Binder design against a family 25 carbohydrate-binding module

The target is a carbohydrate binding module family 25 domain-containing protein from Bacillota.

Target sequence: MNSIKPFVYSHPIQGVQVKPLTEDGKKVSILYNGLLAQAGAGEIYLHCGTGDISNWENISDLPMERKSNGWEKTVRLESSRQLNFCFRDGINNWDNNGGANWAYRISG

Starting minibinder: DEDAEDPGDSPLVKKLKKIGFKLAKKIAKILKKKMPEEEIKPPGKTYSQENNAILIIGAKLNKILKKRLTEEESNKLTYKVMRKIKRELKNQ

Backbone model:
């Protein structure tokens, strides 16, 4: 993800924005308006894990909530490691940013 | 079967379903010829050009359909067409 300031949504990257909800950046709202949402998916899941982008750990598959401004899920990072993520609908269509996925990292 | 008539559909939706089904068959043939399939394995190490193309097609189709249909109708039809493309790709 590009430059991220606390308490504001980042600039959209392929329909994905991140808003840190705490000053330490460990609680973050992920907002999704990418291809699955544009195609009209009836359910979307955040598929996320921590660590290296090529070796995800502690993988979770979390249902997202449809809100007026997009699909949202709030997650809490337990460490300063990178959060890696992508999205799926209920019938195994995956939006993984053309294979690159998305990442969020707390500096420090 | 996705081809079964839905008794609540308007005449316009029924017509668009038939068109969408024929289009899905043509799209699947094009995708098979031009975009080699790669297996996609979450968490996303493998990029599937067919998967990505289907999502892009779905997003564009939904935008067009929303001009004539309600959002609910458009979303449902878009996903029926996307599912049909995927099914046709498996059959080729």

All structures here are computed rather than measured, so every effect on binding is a prediction.

Candidate 1. With K17R and P42S, the binder outperforms the starting design in silico. Position 17 lies in its first helix and position 42 in its first strand. Neither holds a steady contact with the target before or after, so the contacts leave the gain unexplained. Both substitutions are carried forward as the baseline.

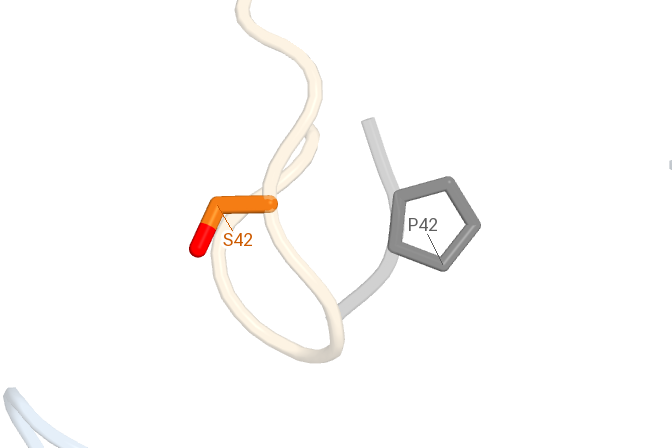
P42S, with the old binder laid onto the new pose and no target residue near enough to draw; close-ups show old side chains in gray, new ones in orange and target residues in blue. Each close-up shows one of several predicted models, with close polar atoms joined by dashes; the text goes by what most predictions agree on, which may be fewer bonds.

Candidate 2. P43G and E88Q are predicted to be harmless, with no clear gain. The binder's loop proline only grazes target H47, W56 and I59, whereas glycine makes a backbone hydrogen bond to H47. Binder Y47 meanwhile stops packing against target G98 and G99, which may offset the new bond. Position 88, in the third helix, stays off the target. The baseline stands.

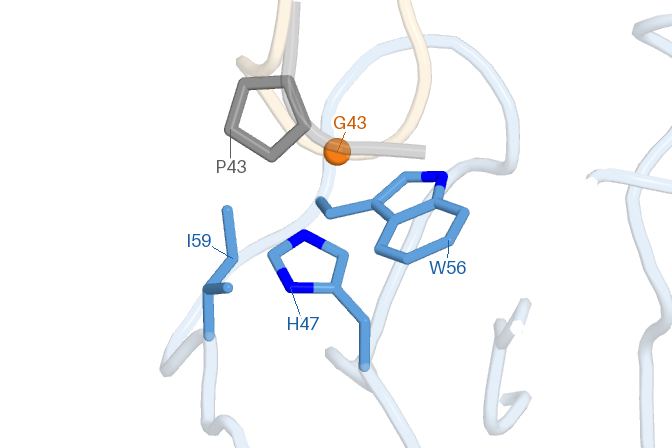
P43G with target H47, W56 and I59.

Candidate 3. Predicted affinity falls with N75Q and R83Y, both in the third helix. Glutamine rests on target G40 as asparagine does, and tyrosine takes over arginine's packing against target I91. Binder P43 even gains a backbone hydrogen bond to target N101. The contacts do not account for the decline, and the pair is dropped.

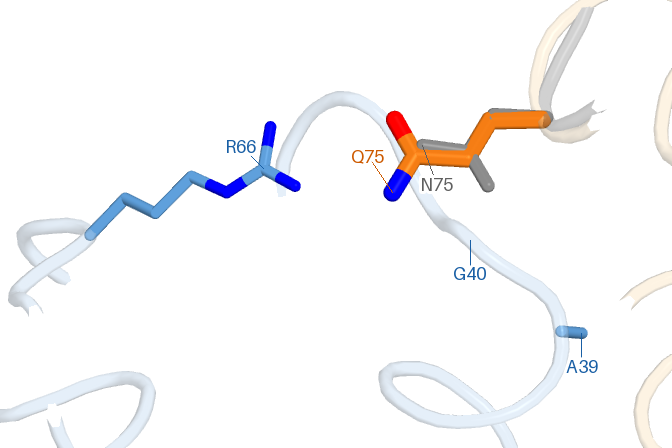
N75Q with target A39, G40 and R66.

Candidate 4. Y47W with L55E makes binding far less likely, by the model. In the baseline, Y47 of the binder's second strand lies on target G98 and G99, while L55 of its second helix packs against target L35, L36 and D95. The variant cannot be placed reliably, so its contacts are unknown. A carboxylate between leucines and an aspartate would plausibly be costly, although the bulkier tryptophan may contribute. Neither is kept.

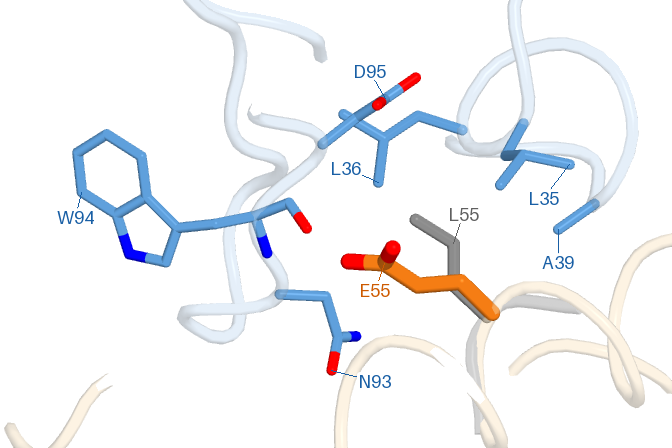
L55E, with the variant laid onto the baseline pose, beside target L35, L36, A39, N93, W94 and D95.

Candidate 5. The combination of P43Y and L55H underperforms the baseline by a wide margin in silico. Tyrosine turns the loop's light touch into packing on target W56 and I59. Histidine still meets target L35 and L36, but contacts N93 in place of D95. A polar, flat ring may fit the target's leucines poorly, though this pair cannot assign the loss to one position. Both are discarded.

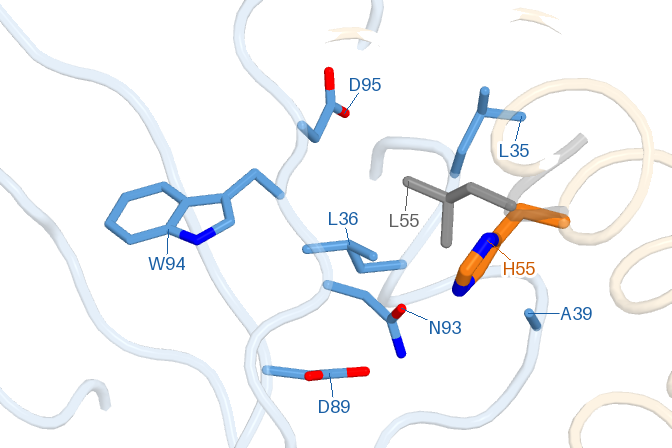
L55H with target L35, L36, A39, D89, N93, W94 and D95.

Candidate 6. A59S and N62V, in the second helix, are predicted to impair binding severely. Serine keeps alanine's contact with target Q38. Valine still packs on target A39, but its hydrocarbon side chain cannot replace asparagine's hydrogen bond to the Q38 backbone. Binder T78 also loses A39, while binder N51 gains target N93. The missing hydrogen bond is a likely cause, and the baseline is retained.

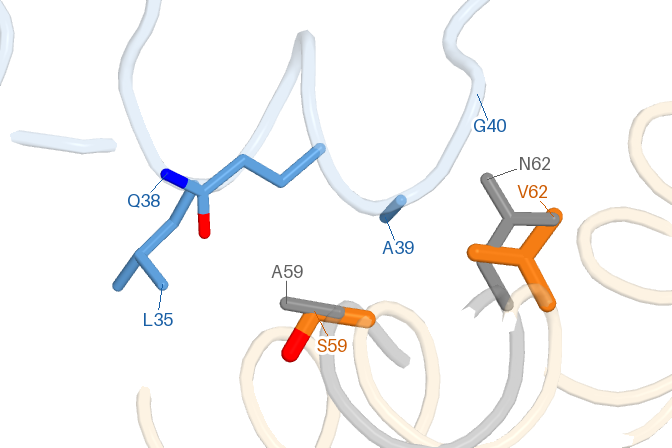
A59S and N62V with target L35, Q38, A39 and G40.

Candidate 7. Predicted affinity falls sharply with K45I and Y79A. Y79, in the binder's third helix, packs against target A39, G40, A41, D89 and I91 and hydrogen-bonds to D89; alanine keeps none of this. In the second strand, position 45 trades marginal contact with target N96 and N101 for marginal contact with C86, and binder Y47 gains packing on N96. Removing the well-connected tyrosine is the more probable cause. The pair is set aside.

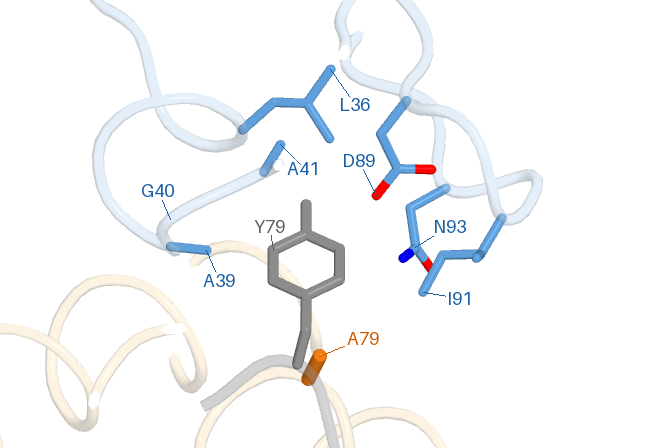
Y79A with target L36, A39, G40, A41, D89, I91 and N93.

Candidate 8. T78I together with Y79K is predicted to be very harmful. Isoleucine only brushes target A39, where threonine packs. Lysine retains just the contact with target I91, and although it could in principle pair with target D89, no salt bridge appears. A flexible chain seems a poor replacement for a broad ring. The baseline is unchanged.

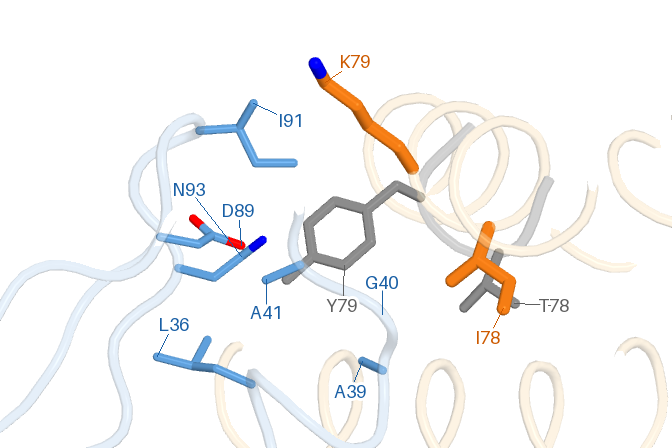
Y79K and T78I with target L36, A39, G40, A41, D89, I91 and N93.

Candidate 9. A binder carrying G44D and Y79E is much less likely to bind, by the model. Aspartate loses the loop glycine's faint contacts with target H47, W56 and N101. Glutamate at 79 packs only on target I91 and puts an acid where tyrosine bonded to target D89. Small, positive and negative replacements have now all accompanied large losses, suggesting that the ring and hydroxyl matter more than charge. Neither substitution is adopted.

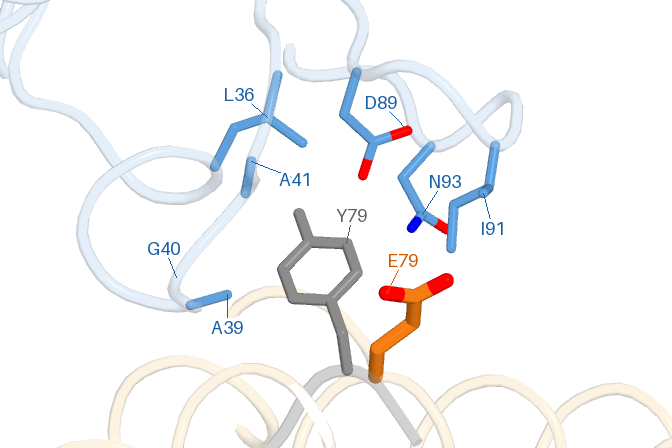
Y79E with target L36, A39, G40, A41, D89, I91 and N93.

Candidate 10. L55Y and I56M are predicted to impair binding greatly. Tyrosine keeps leucine's partners, target L35, L36 and D95, and adds packing on W94 and a hydrogen bond to its backbone. Binder Y47 also gains target N96. Methionine, however, only skims target L35, against which isoleucine packs. That loosening or an awkward fit of the ring may outweigh the added contacts, and the pair is dropped.

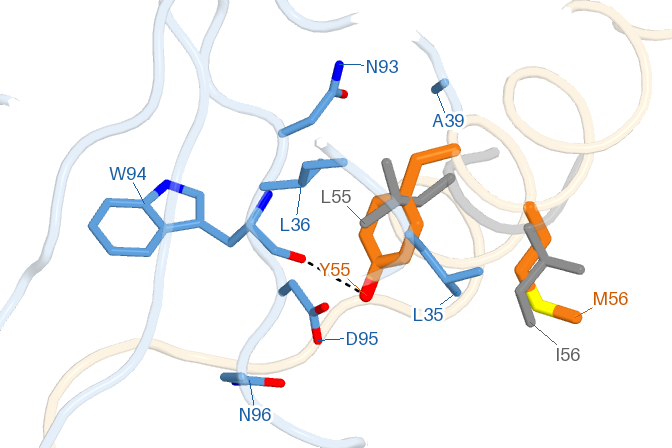
L55Y and I56M with target L35, L36, A39, N93, W94, D95 and N96.

Candidate 11. P43D and N75G leave predicted affinity about level. Aspartate is as peripheral as proline, grazing target H47 and W94. Glycine reduces the packing on target G40 to a light touch on A39 and G40, while binder N51 gains packing on W94. The side chain at 75 appears dispensable, unless that gain masks a cost. The baseline stays.

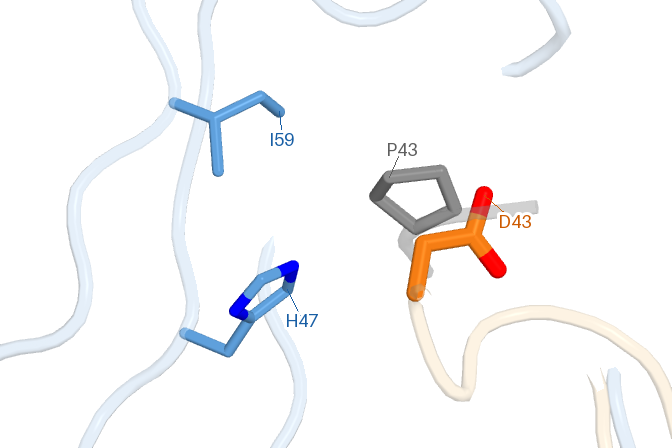
P43D with target H47 and I59.

Candidate 12. The pair G44E and M82E underperforms in silico. E44 hydrogen-bonds to target H47, packs on W56 and bonds through its backbone to N101; binder P43 and N51 also gain contacts. In the third helix, E82 keeps methionine's packing on target A39 but brings negative charge near target D89. Binder N62 and Y79 lose their packing on A39, and L55 loses target D95. Repulsion and a loosened center plausibly outweigh the loop's gains, and neither substitution is kept.

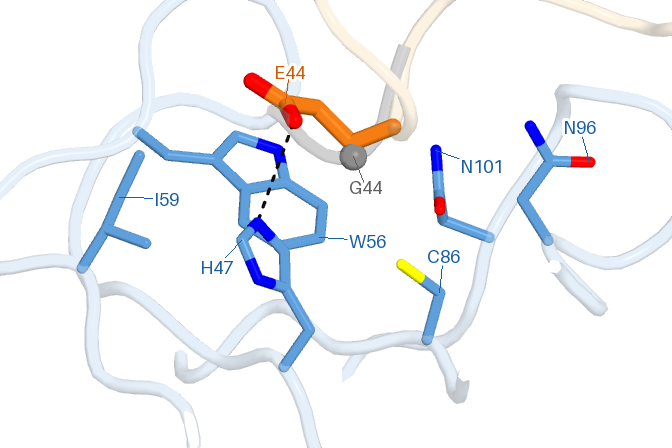
G44E with target H47, W56, I59, C86, N96 and N101.

Candidate 13. P43T with A59R is predicted to be harmful. Threonine gives up the loop proline's faint contacts. Arginine keeps alanine's packing on target Q38 and extends to L35, but finds no salt bridge. Since position 43 tolerates glycine and aspartate, the long, charged side chain at 59 is the likelier burden. The baseline holds.

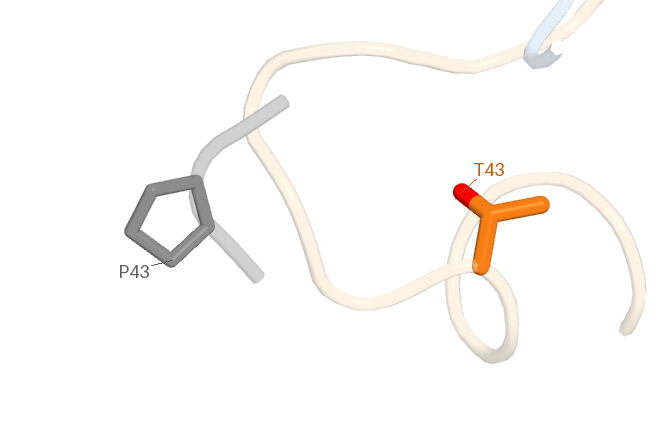
P43T, with the old binder laid onto the new pose and no target residue near enough to draw.

Candidate 14. K45Y and E50Y are predicted to improve binding. Where lysine only brushes target N96 and N101, Y45 packs against H47, C86 and W94 and hydrogen-bonds to N96. Binder P43 gains a backbone bond to target H47 and binder N51 packs on W94, although binder Y47 leaves target G98 and G99. Position 50, in the second helix, has no steady contact either way. An aromatic ring among the target's own rings is the likely source of the gain, though it is not tested alone. Both substitutions enter the baseline.

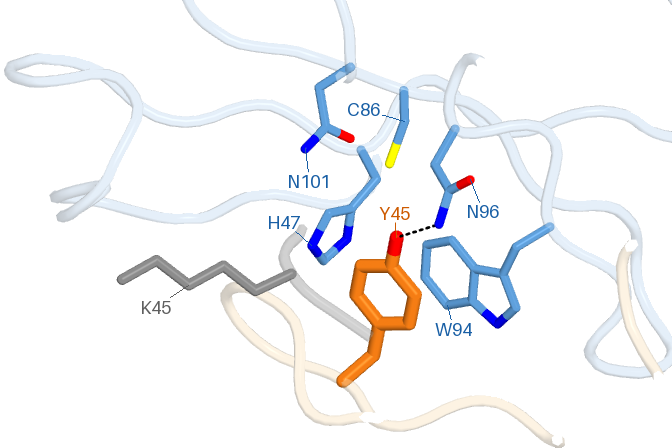
K45Y, with the old binder laid onto the new pose, beside target H47, C86, W94, N96 and N101.

Candidate 15. Against the new baseline, predicted affinity falls steeply with L55F and K86E. Phenylalanine keeps target L35 and L36 but exchanges D95 for W94. In the third helix, glutamate preserves lysine's hydrogen bond to target N93 but loses the one to the I91 backbone, as expected when an acceptor replaces a donor. Either substitution could be responsible, and both are discarded.

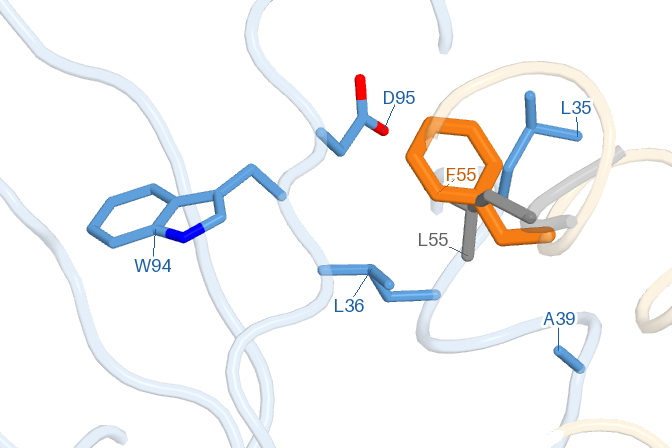
L55F with target L35, L36, A39, W94 and D95.

Candidate 16. P43S and N52Q perform on a par with the baseline in silico. Serine retains proline's backbone bond to target H47 and packing on W56, and adds a hydrogen bond to W56. Position 52, in the second helix, shifts from grazing target W94, N96 and G98 to grazing L35 and G98. The new bond may do little more than replace one with water. The baseline remains.

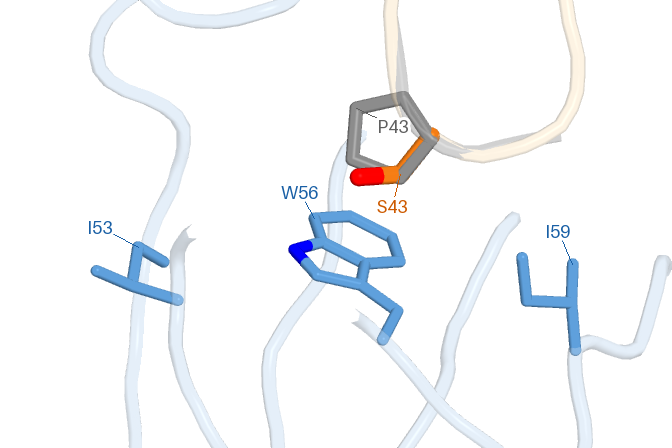
P43S with target I53, W56 and I59.

Candidate 17. With G44K and L55I, the binder is less likely to bind, by the model. Lysine packs on target I59, which glycine only brushes, but neighboring P43 loses its backbone bond to target H47. Isoleucine keeps target L35, L36 and D95 and adds N93. The loop may need glycine's flexibility, or the helix may prefer leucine's shape. The loss is milder than with the other replacements at 55, but the pair is still dropped.

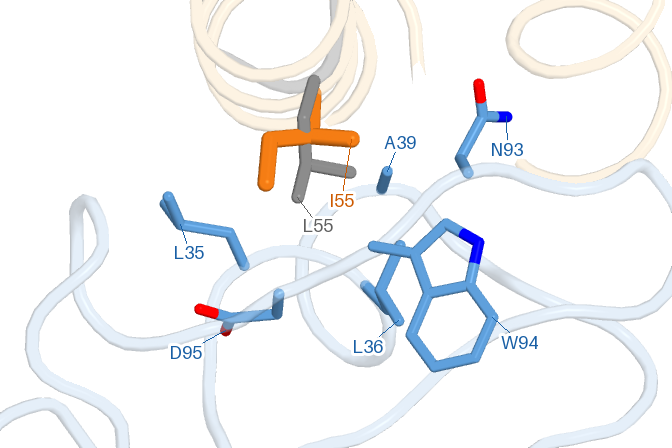
L55I with target L35, L36, A39, N93, W94 and D95.

Candidate 18. Y47E and N51P are predicted to impair binding. Glutamate loses tyrosine's slight contacts with target W94, N96 and G99. Proline, in the second helix, forfeits asparagine's packing on W94 and hydrogen bond to its backbone. The pose shifts, binder P43 loses its bond to target H47, and Y45 loses both packing on C86 and its bond to N96. N51 may therefore help hold this edge of the interface in place. The baseline is kept.

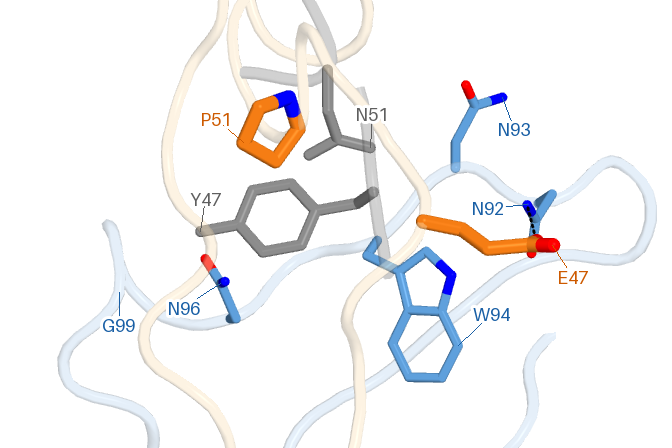
N51P and Y47E with target N92, N93, W94, N96 and G99.

Candidate 19. Predicted affinity is essentially unchanged by E37D and T70S. Both are conservative substitutions in binder loops with no steady target contact before or after, and neither is carried forward.

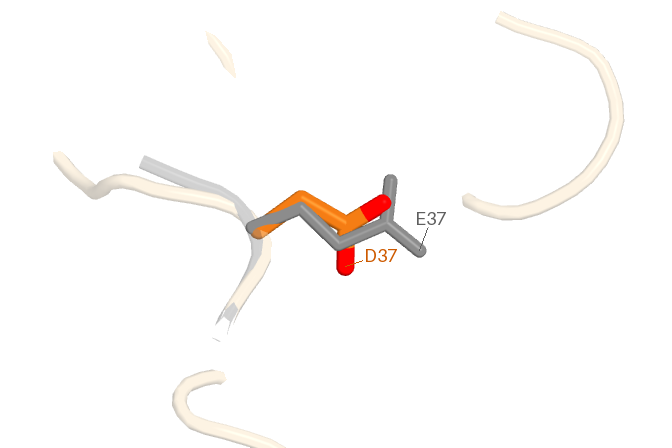
E37D, with no target residue near enough to draw.

The best design overall is candidate 14, which carries K17R, P42S, K45Y and E50Y. It far outperforms the starting design in silico, and its interface is modeled with confidence.

Final sequence: DEDAEDPGDSPLVKKLRKIGFKLAKKIAKILKKKMPEEEIKSPGYTYSQYNNAILIIGAKLNKILKKRLTEEESNKLTYKVMRKIKRELKNQ

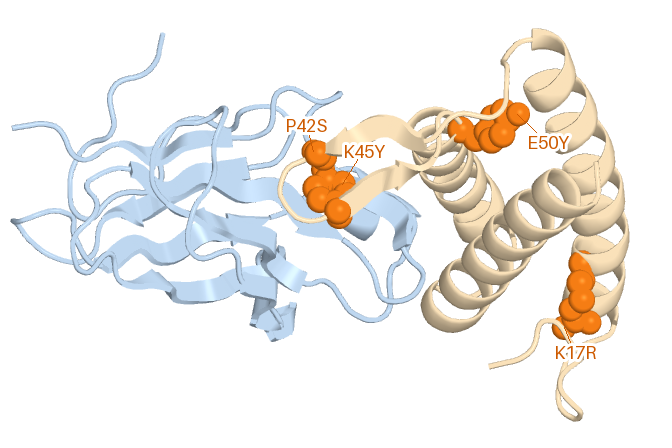
The final complex, with the target pale blue, the binder pale orange and side chains that differ from the start as orange spheres.

The predictions favor a binder anchored at positions 79, 55 and 45, although paired substitutions make each assignment an inference. Position 79 calls for tyrosine, to cover target A39 to A41 and I91 and bond to D89. Position 55 suits leucine against target L35 and L36. Position 45 favors a ring with a polar tip, to meet target H47, C86, W94 and N96.

Around these anchors, the model favors hydrogen-bond donors for the target backbone: binder N51 for W94, N62 for Q38 and A39, and K86 for I91. Binder A59, T78 and M82 supply uncharged packing on target Q38 and A39, while binder E71 forms a salt bridge with target R66. Position 43 accepts several small residues. The predictions argue against rings or charge at 55, loss of tyrosine at 79, acids at 82 or 86, proline at 51 and charged replacements for G44. Extra contacts alone do not ensure better predicted binding.